# Substitutions in a Minibinder Directed at a RimI-like Acetylase

The target was the ribosomal protein S18 acetylase RimI-like enzyme from Actinomycetes.

Target sequence: MKIRPAVVADADALAEVHVLGWQAAYRGMMPQEYLDGLSVADRADGWRNWLTTIQPPQAILVLDPGVAGFVTVGADDEEPGVGRVYAIYVRPGSWGQGRGQALMAAGVRQLALPGLGFSEATLWVLEANVRARRFYEAAGWFADGGMLVDESRGFPLEEIRYRRRL

Starting minibinder sequence: SLREAVEALTDDELEELHAAVKAFLYAFRGPYERVKKRAEGGDGDAQELFAVMKRINDDMLRLFRELKAARLKRVREAEARGERR

Predicted starting complex, target first:
């Protein structure tokens, strides 16, 4: 089990993990028709574009063999000097073997690199996603009181912010 | 005001209404997007229907924001009370 920076050739695998991860994690938390309509091909184009333009402090780390999972990190756009974990997913069939913990640890190490100047990090999680919240709490994150409602898709997603020191 | 009306709800009424509005928005998403696509394609009947659906969706989102704000305020007030021993 090895974690490495993603390369452009990983784009299709990243898209697959992303779509499968959403469909598995968010069942009952988002409109089913929305989840069923997610397109791996559309997501792959987005990943390919990001991988060709990515620059520090952004990083995309993947779990080998076979891109079993990924973590994406970078700056928090709203708080100077704060990092963010943008996304973390493991293929649904690969859960329960410490893969999520390894990806989180790698993402945190990436954000803690001395040259980045981050003293802490944030992440946002659906309030209803109890499994993810327990995972983040076990990894040293705490809910800091931040809340938002993401309505960009035409229906509300209630998110809460978690924080940890780096 | 809408905010004042929402703040006057009991805890049970607030939670019930929040759940109902969320359920509506989730169920509405599919028909909303299908009619929107037809309207964007130039179907005049769909354009008329979508104008109504858009107003309904926008108003329900506005109501949801007020319900969420009220829920958050009550949680924070209860936590402040619960921190005293």
């Amino acid at each position: 089990m090895k974690i490495r920076p993603a390369v452009v050739a990983d784009a299709d695998a990243l898209a697959e993990v992303h779509v499968l991860g959403w469909q598995a994690a968010y069942r009952g938390m988002m409109p089913q028709e929305y989840l069923d309509g997610l397109s791996v091909a559309d997501r792959a184009d987005g990943w390919r574009n990001w991988l060709t333009t990515i620059q520090p402090p952004q990083a995309i780390l993947v779990l080998d063999p076979g891109v079993a999972g990924f973590v994406t990190v970078g700056a928090d756009d709203e708080e100077p000097g704060v990092g963010r974990v943008y996304a973390i997913y493991v293929r649904p069939g690969s859960w329960g073997q410490g893969r999520g913990q390894a990806l989180m640890a790698a993402g945190v190490r990436q954000l803690a690199l001395p040259g980045l100047g981050f003293s802490e990090a944030t992440l946002w999680v659906l309030e209803a996603n109890v499994r993810a919240r327990r995972f983040y709490e076990a990894a040293g994150w705490f809910a800091d009181g931040g809340m938002l409602v993401d309505e960009s898709r035409g229906f509300p997603l209630e998110e809460i912010r978690y924080r940890r020191r780096l | 005001s809408l905010r004042e009306a929402v703040e006057a709800l009991t805890d049970d009424e607030l939670e019930e209404l929040h759940a109902a509005v969320k359920a509506f928005l989730y169920a509405f998403r599919g028909p909303y997007e299908r009619v929107k696509k037809r309207a964007e394609g130039g179907d005049g009947d769909a354009q008329e229907l979508f104008a109504v659906m858009k107003r309904i969706n926008d108003d329900m989102l506005r109501l949801f924001r007020e319900l969420k704000a009220a829920r958050l305020k009550r949680v924070r007030e209860a936590e402040a009370r619960g921190e005293r021993r």

All structures and effects on binding were computed from a model's assessment of the interface, and none was measured.

## 1. Leu25Gln

Leu25Gln, in the binder's second helix, was predicted to be damaging. Neither version could be placed reliably on the target, so no contact explained the preference for leucine over a polar amide. The starting sequence remained the working design.

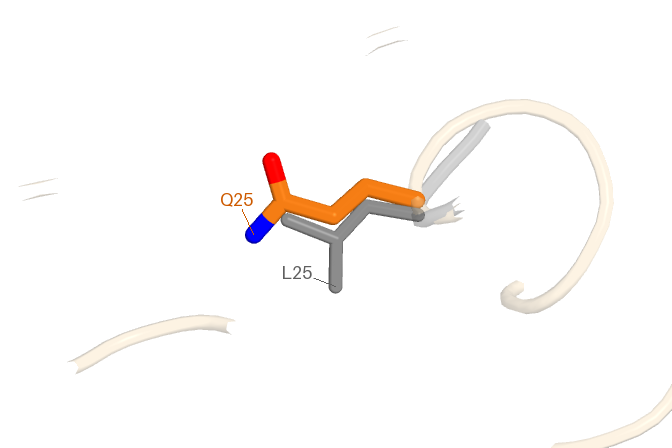
Leu25Gln, with the old binder laid onto the new pose (old side chain gray, new orange); target residues, blue in close-ups, are here too distant to be drawn. Here and below, any dashes link polar atoms that lie close in one sampled model; some don't hold up in repeat predictions, and the text doesn't count them.

## 2. Tyr26Asn

The neighbouring substitution, Tyr26Asn, made the design less likely to bind, by the model, and was discarded. It exchanged a broad aromatic ring for a short polar group, but the binding geometry was too uncertain to show what had been lost.

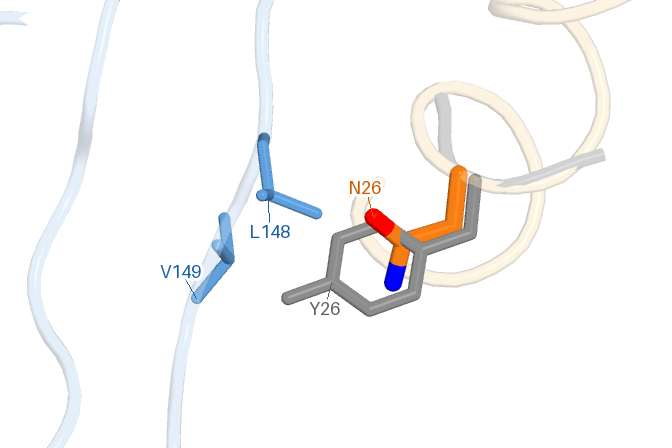
Tyr26Asn near target Leu148 and Val149, with the old binder laid onto the new pose.

## 3. Lys68Thr

In the third helix, Lys68Thr was predicted to be tolerated, without benefit. Replacing a long cationic side chain with a short branched one left the binder's placement unresolved, and the working design was unchanged.

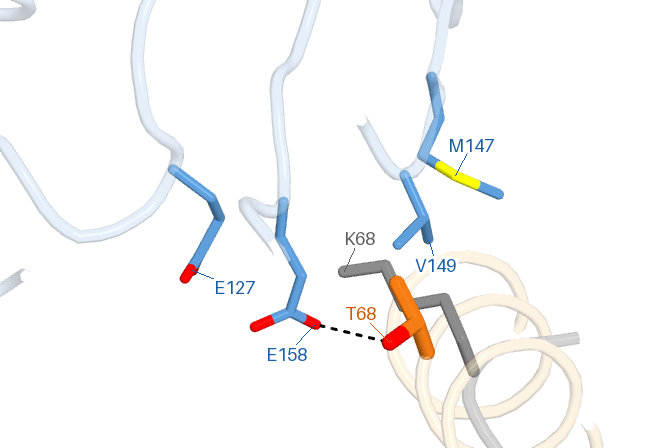
Lys68Thr with target Glu127, Met147, Val149 and Glu158.

## 4. Leu61Met and Lys68Ala

With Leu61Met and Lys68Ala, both in the third helix, the binder was predicted to bind far more tightly, and this variant became the working design. The complex could now be modelled with confidence. Binder Met61 lay against Glu151, Phe155 and Pro156 in a target loop, while Ala68 rested on Glu158 in the following target strand.

Flexible, unbranched methionine may follow the loop's contour better than leucine, and alanine may allow a closer approach than either lysine or threonine. Neither substitution was tested alone, so the credit belonged to the pair.

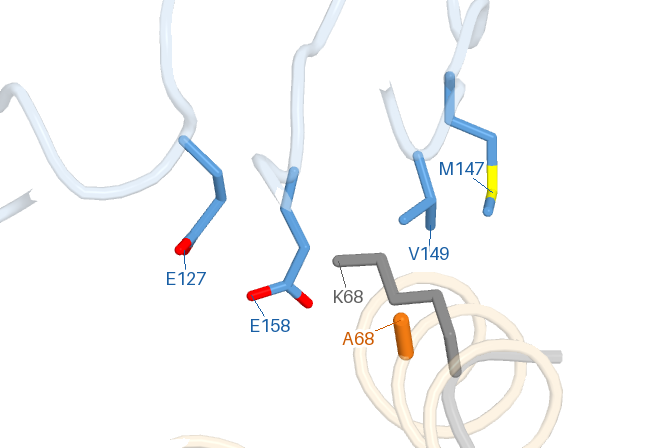
Lys68Ala with target Glu127, Met147, Val149 and Glu158.

## 5. Leu72Tyr

Leu72Tyr, one turn beyond binder Ala68, was predicted to be highly advantageous and was carried forward. Leucine had reached only target Met147, whereas tyrosine also covered Glu127, Gly145 and Ile160. The larger ring probably suited this patch because it could span two hydrophobic side chains and the backbone exposed at glycine.

Elsewhere, binder Arg65 settled against target Glu151. The predicted gain came despite binder Arg34 losing its salt bridge to target Glu33, and binder Arg76 its hydrogen bond to the target's Gly145 backbone.

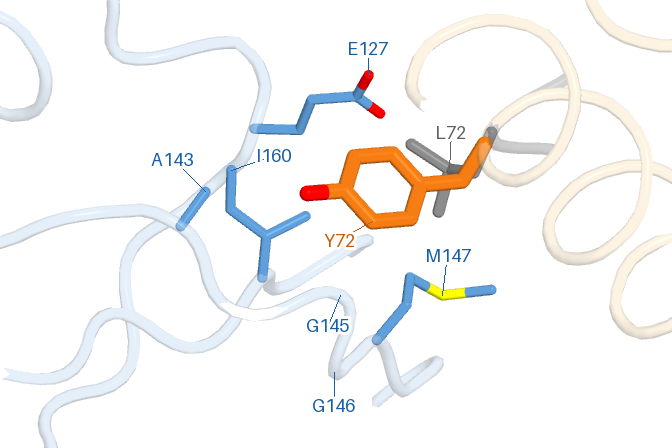
Leu72Tyr with target Glu127, Gly145, Met147 and Ile160.

## 6. Ala69Trp and Arg71His

Together, Ala69Trp and Arg71His in the third helix made binding far less likely, by the model, and were rejected. Alanine had only grazed target Met147. Tryptophan instead met Pro31, on a different part of the target, suggesting that its bulk had displaced the binder.

Histidine, shorter than arginine and mostly neutral, did not maintain the salt bridge to target Glu127, and binder Arg65 no longer lay against target Glu151. Either substitution could have been responsible.

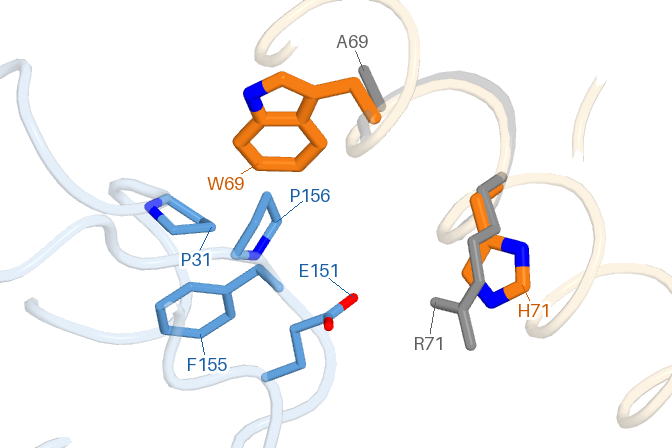
Ala69Trp and Arg71His with target Pro31, Glu151, Phe155 and Pro156, the old binder laid onto the new pose.

## 7. Arg71Met and Tyr72Glu

The pair Arg71Met and Tyr72Glu was predicted to be severely damaging and was not kept. The binder no longer had a dependable position on the target. Methionine removed the positive charge that had paired with target Glu127, while glutamate replaced the ring covering target Met147 and Ile160. Together they may have turned attraction to Glu127 into repulsion while also giving up hydrophobic packing.

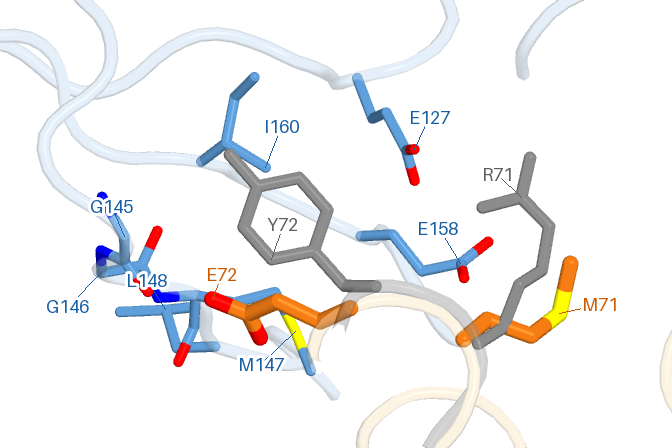
Tyr72Glu and Arg71Met laid onto the earlier design's pose, with target Glu127, Met147, Glu158 and Ile160.

## 8. Arg29Tyr, Ala69Pro and Lys73Ala

A variant carrying Arg29Tyr, Ala69Pro and Lys73Ala was predicted to bind more tightly and became the working design. In the second helix, Arg29 had hydrogen-bonded to the backbone of target Arg153 and lain along Gly154 and Phe155. Tyrosine gave up the hydrogen bond, kept the packing and added target Pro31 and Tyr34, thereby bridging two segments of the target. Binder Arg34 also regained its salt bridge with target Glu33.

In the third helix, Pro69 touched target Met147 more fully than alanine had, although proline usually strains a helix. Position 73 made no lasting contact in either form. The new aromatic packing was a plausible source of the gain, but it was not isolated.

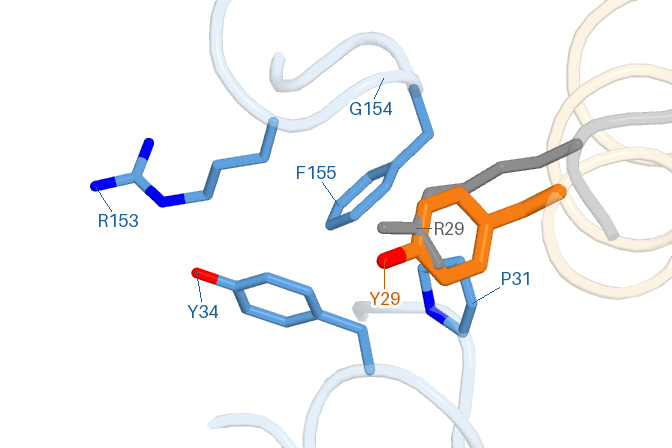
Arg29Tyr with target Pro31, Tyr34, Arg153, Gly154 and Phe155.

## 9. Phe64His and Tyr72Glu

Phe64His with Tyr72Glu weakened predicted binding, so the working design stood. In the third helix, His64 preserved phenylalanine's contacts with target Val149, Pro156 and Glu158 and added a hydrogen bond to Glu158. Glu72 retained only Met147 of the tyrosine's partners and brought a negative charge close to target Glu127, making it the likelier cause.

Binder Lys22 gained packing against target Glu158, but binder Tyr29, Pro69 and Arg76 lost interactions with target Gly154, Met147 and Ala143, respectively.

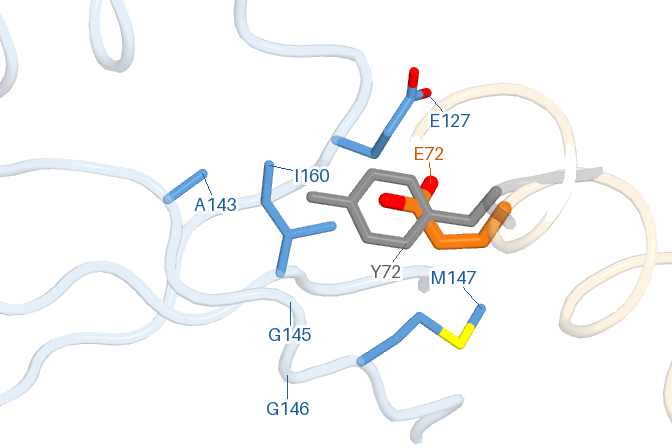
Tyr72Glu with target Glu127, Gly145, Met147 and Ile160.

## 10. Ala51Lys and Tyr72Phe

Ala51Lys and Tyr72Phe were predicted to be tolerated but offered no advantage, and neither was adopted. Position 51, in the third helix, did not engage the target. Phe72 still covered target Gly145, Met147 and Ile160, though not Glu127. Binder Pro69 slipped off Met147, and binder Arg76 lost its hydrogen bond to the target's Ala143 backbone. The ring at position 72 therefore appeared to matter more than its hydroxyl.

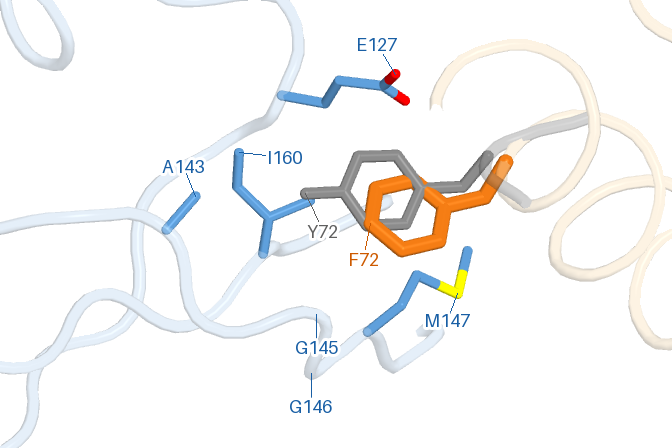
Tyr72Phe with target Glu127, Ala143, Gly145, Met147 and Ile160.

## 11. His18Tyr, Tyr26Asp and Ala68Val

Combining His18Tyr, Tyr26Asp and Ala68Val gave a design predicted to bind far more weakly, which was set aside. Tyr18, in the second helix, kept histidine's hydrogen bond to target Glu158. Binder Tyr26 had nestled among target Met30, Pro31, Phe155 and Pro156 while hydrogen-bonding to the backbones of Met29 and Pro156. Aspartate, short and charged in this largely nonpolar site, merely brushed Pro31.

Val68 added contacts with target Met147 and Val149 but may have crowded the interface. Target Glu158 lost its salt bridge with binder Lys22 and its packing with Phe64, and binder Tyr72 left target Glu127. Removing Tyr26 was the most evident liability, though its share could not be separated.

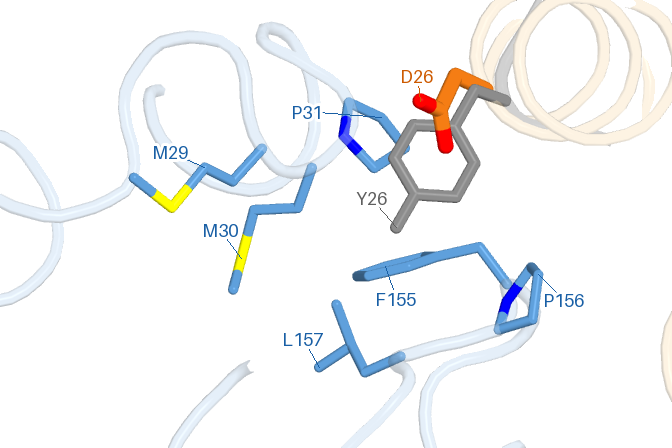
Tyr26Asp with target Met29, Met30, Pro31, Phe155 and Pro156.

## 12. Tyr29Phe

Tyr29Phe left the design about as likely to bind, by the model, and tyrosine was retained. Phenylalanine met the same target residues, Pro31, Tyr34, Gly154 and Phe155, implying that the hydroxyl was dispensable.

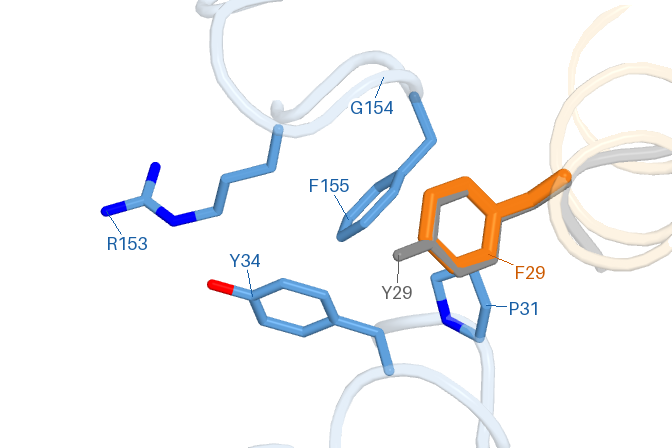
Tyr29Phe with target Pro31, Tyr34, Gly154 and Phe155.

## 13. Ala27Gly, Tyr29Phe and Glu83Asp

Ala27Gly, Tyr29Phe and Glu83Asp were predicted to be neutral as a group and were not carried forward. Phe29 again reproduced the tyrosine's packing. Neither position 27 in the second helix nor position 83 in the binder's tail held a persistent target contact, which probably explained their tolerance.

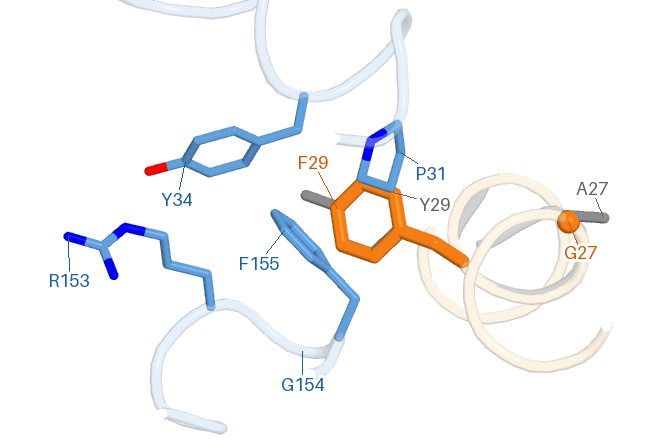
Tyr29Phe and Ala27Gly with target Pro31, Tyr34, Gly154 and Phe155.

## 14. His18Ser, Ala80Arg and Glu83Arg

After His18Ser, Ala80Arg and Glu83Arg, predicted binding was essentially the same, and the working design was kept. Serine lost histidine's hydrogen bond and packing with target Glu158, and neither new arginine engaged the target. Binder Arg71 formed a salt bridge with Glu158, which may have compensated.

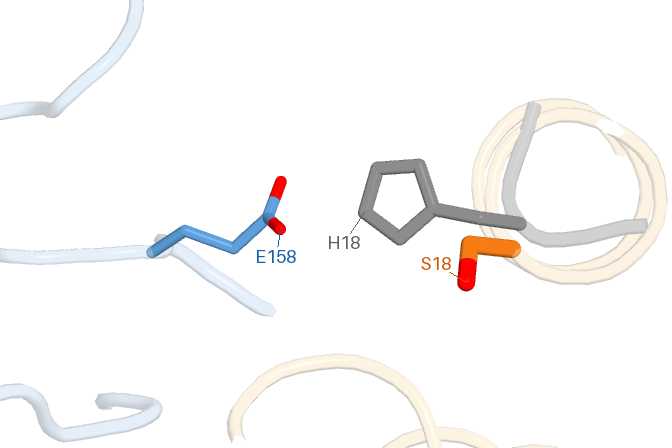
His18Ser with target Glu158.

## 15. Asp59Glu and Tyr72Phe

Asp59Glu with Tyr72Phe was predicted to be tolerated, without displacing the working design. Neither acid at position 59, in the third helix, made a stable target contact. Phe72 behaved as in round 10, with the same losses at binder Pro69 and Arg76, supporting the inference that an aromatic ring sufficed.

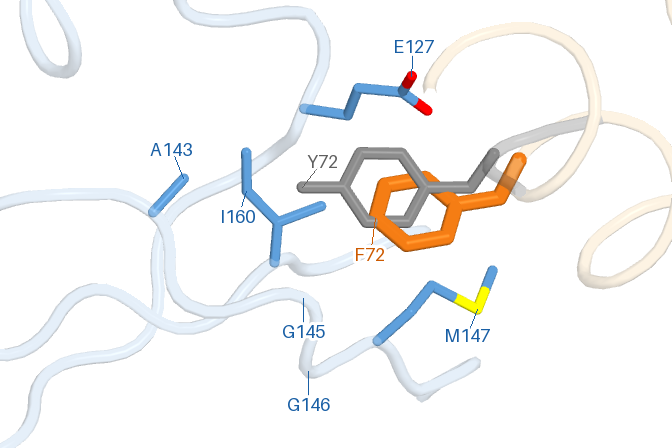
Tyr72Phe beside target Glu127, Gly145, Met147 and Ile160.

## 16. Tyr26Arg and Arg71Leu

Tyr26Arg and Arg71Leu made the design less likely to bind, by the model, and were rejected. Arg26 hydrogen-bonded to the backbone of target Gly28 and touched Met29 and Pro31, but no longer reached across to Phe155 and Pro156. Leu71 could not form the salt bridge to target Glu127, which also lost contact with binder Tyr72. Losses at either site could have contributed.

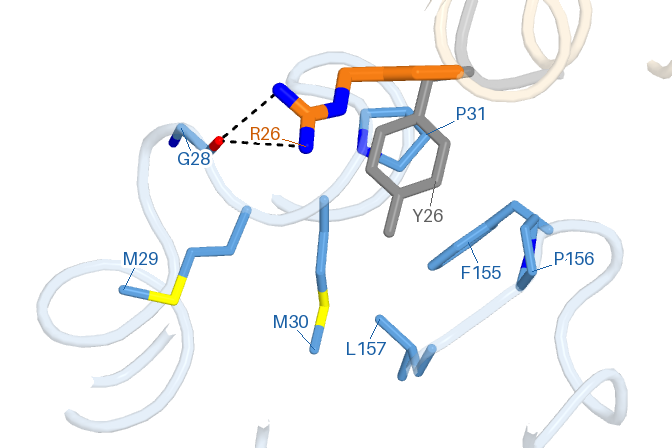
Tyr26Arg with target Gly28, Met29, Pro31, Phe155 and Pro156.

## The resulting design

The best design was that of round 8, carrying Arg29Tyr, Leu61Met, Lys68Ala, Ala69Pro, Leu72Tyr and Lys73Ala. It was predicted to bind far more tightly than the start, through a confidently modelled interface.

Final sequence: SLREAVEALTDDELEELHAAVKAFLYAFYGPYERVKKRAEGGDGDAQELFAVMKRINDDMMRLFRELAPARYARVREAEARGERR

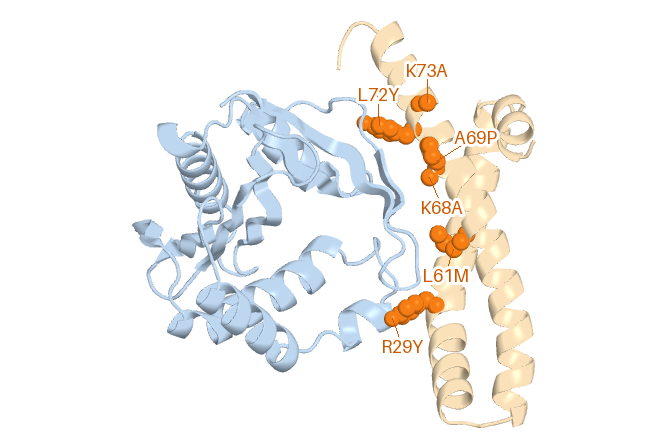
The final complex, with the target pale blue, the binder pale orange and side chains that differ from the start as orange spheres.

## What the predictions favored

The predictions favored aromatic side chains at two target patches. At the first, binder Tyr26 and either tyrosine or phenylalanine at 29 bridged the regions around target Pro31 and Phe155. At the second, either ring at binder position 72 covered target Gly145, Met147 and Ile160. Between them, binder Leu25, Met61, Phe64, a small Ala68 and a compact Pro69 supplied nonpolar packing.

Target glutamates were met by positive charge, with binder Lys22, Arg34, Arg65 and Arg71 pairing with Glu158, Glu33, Glu151 and Glu127, respectively. Binder His18 appeared replaceable, as did the tested positions outside the interface.

The changes to avoid, judged mostly from combined substitutions, were an acid at binder position 72, a nonaromatic polar residue at 26, glutamine at 25, a bulky side chain at 69 and the loss of arginine at 71.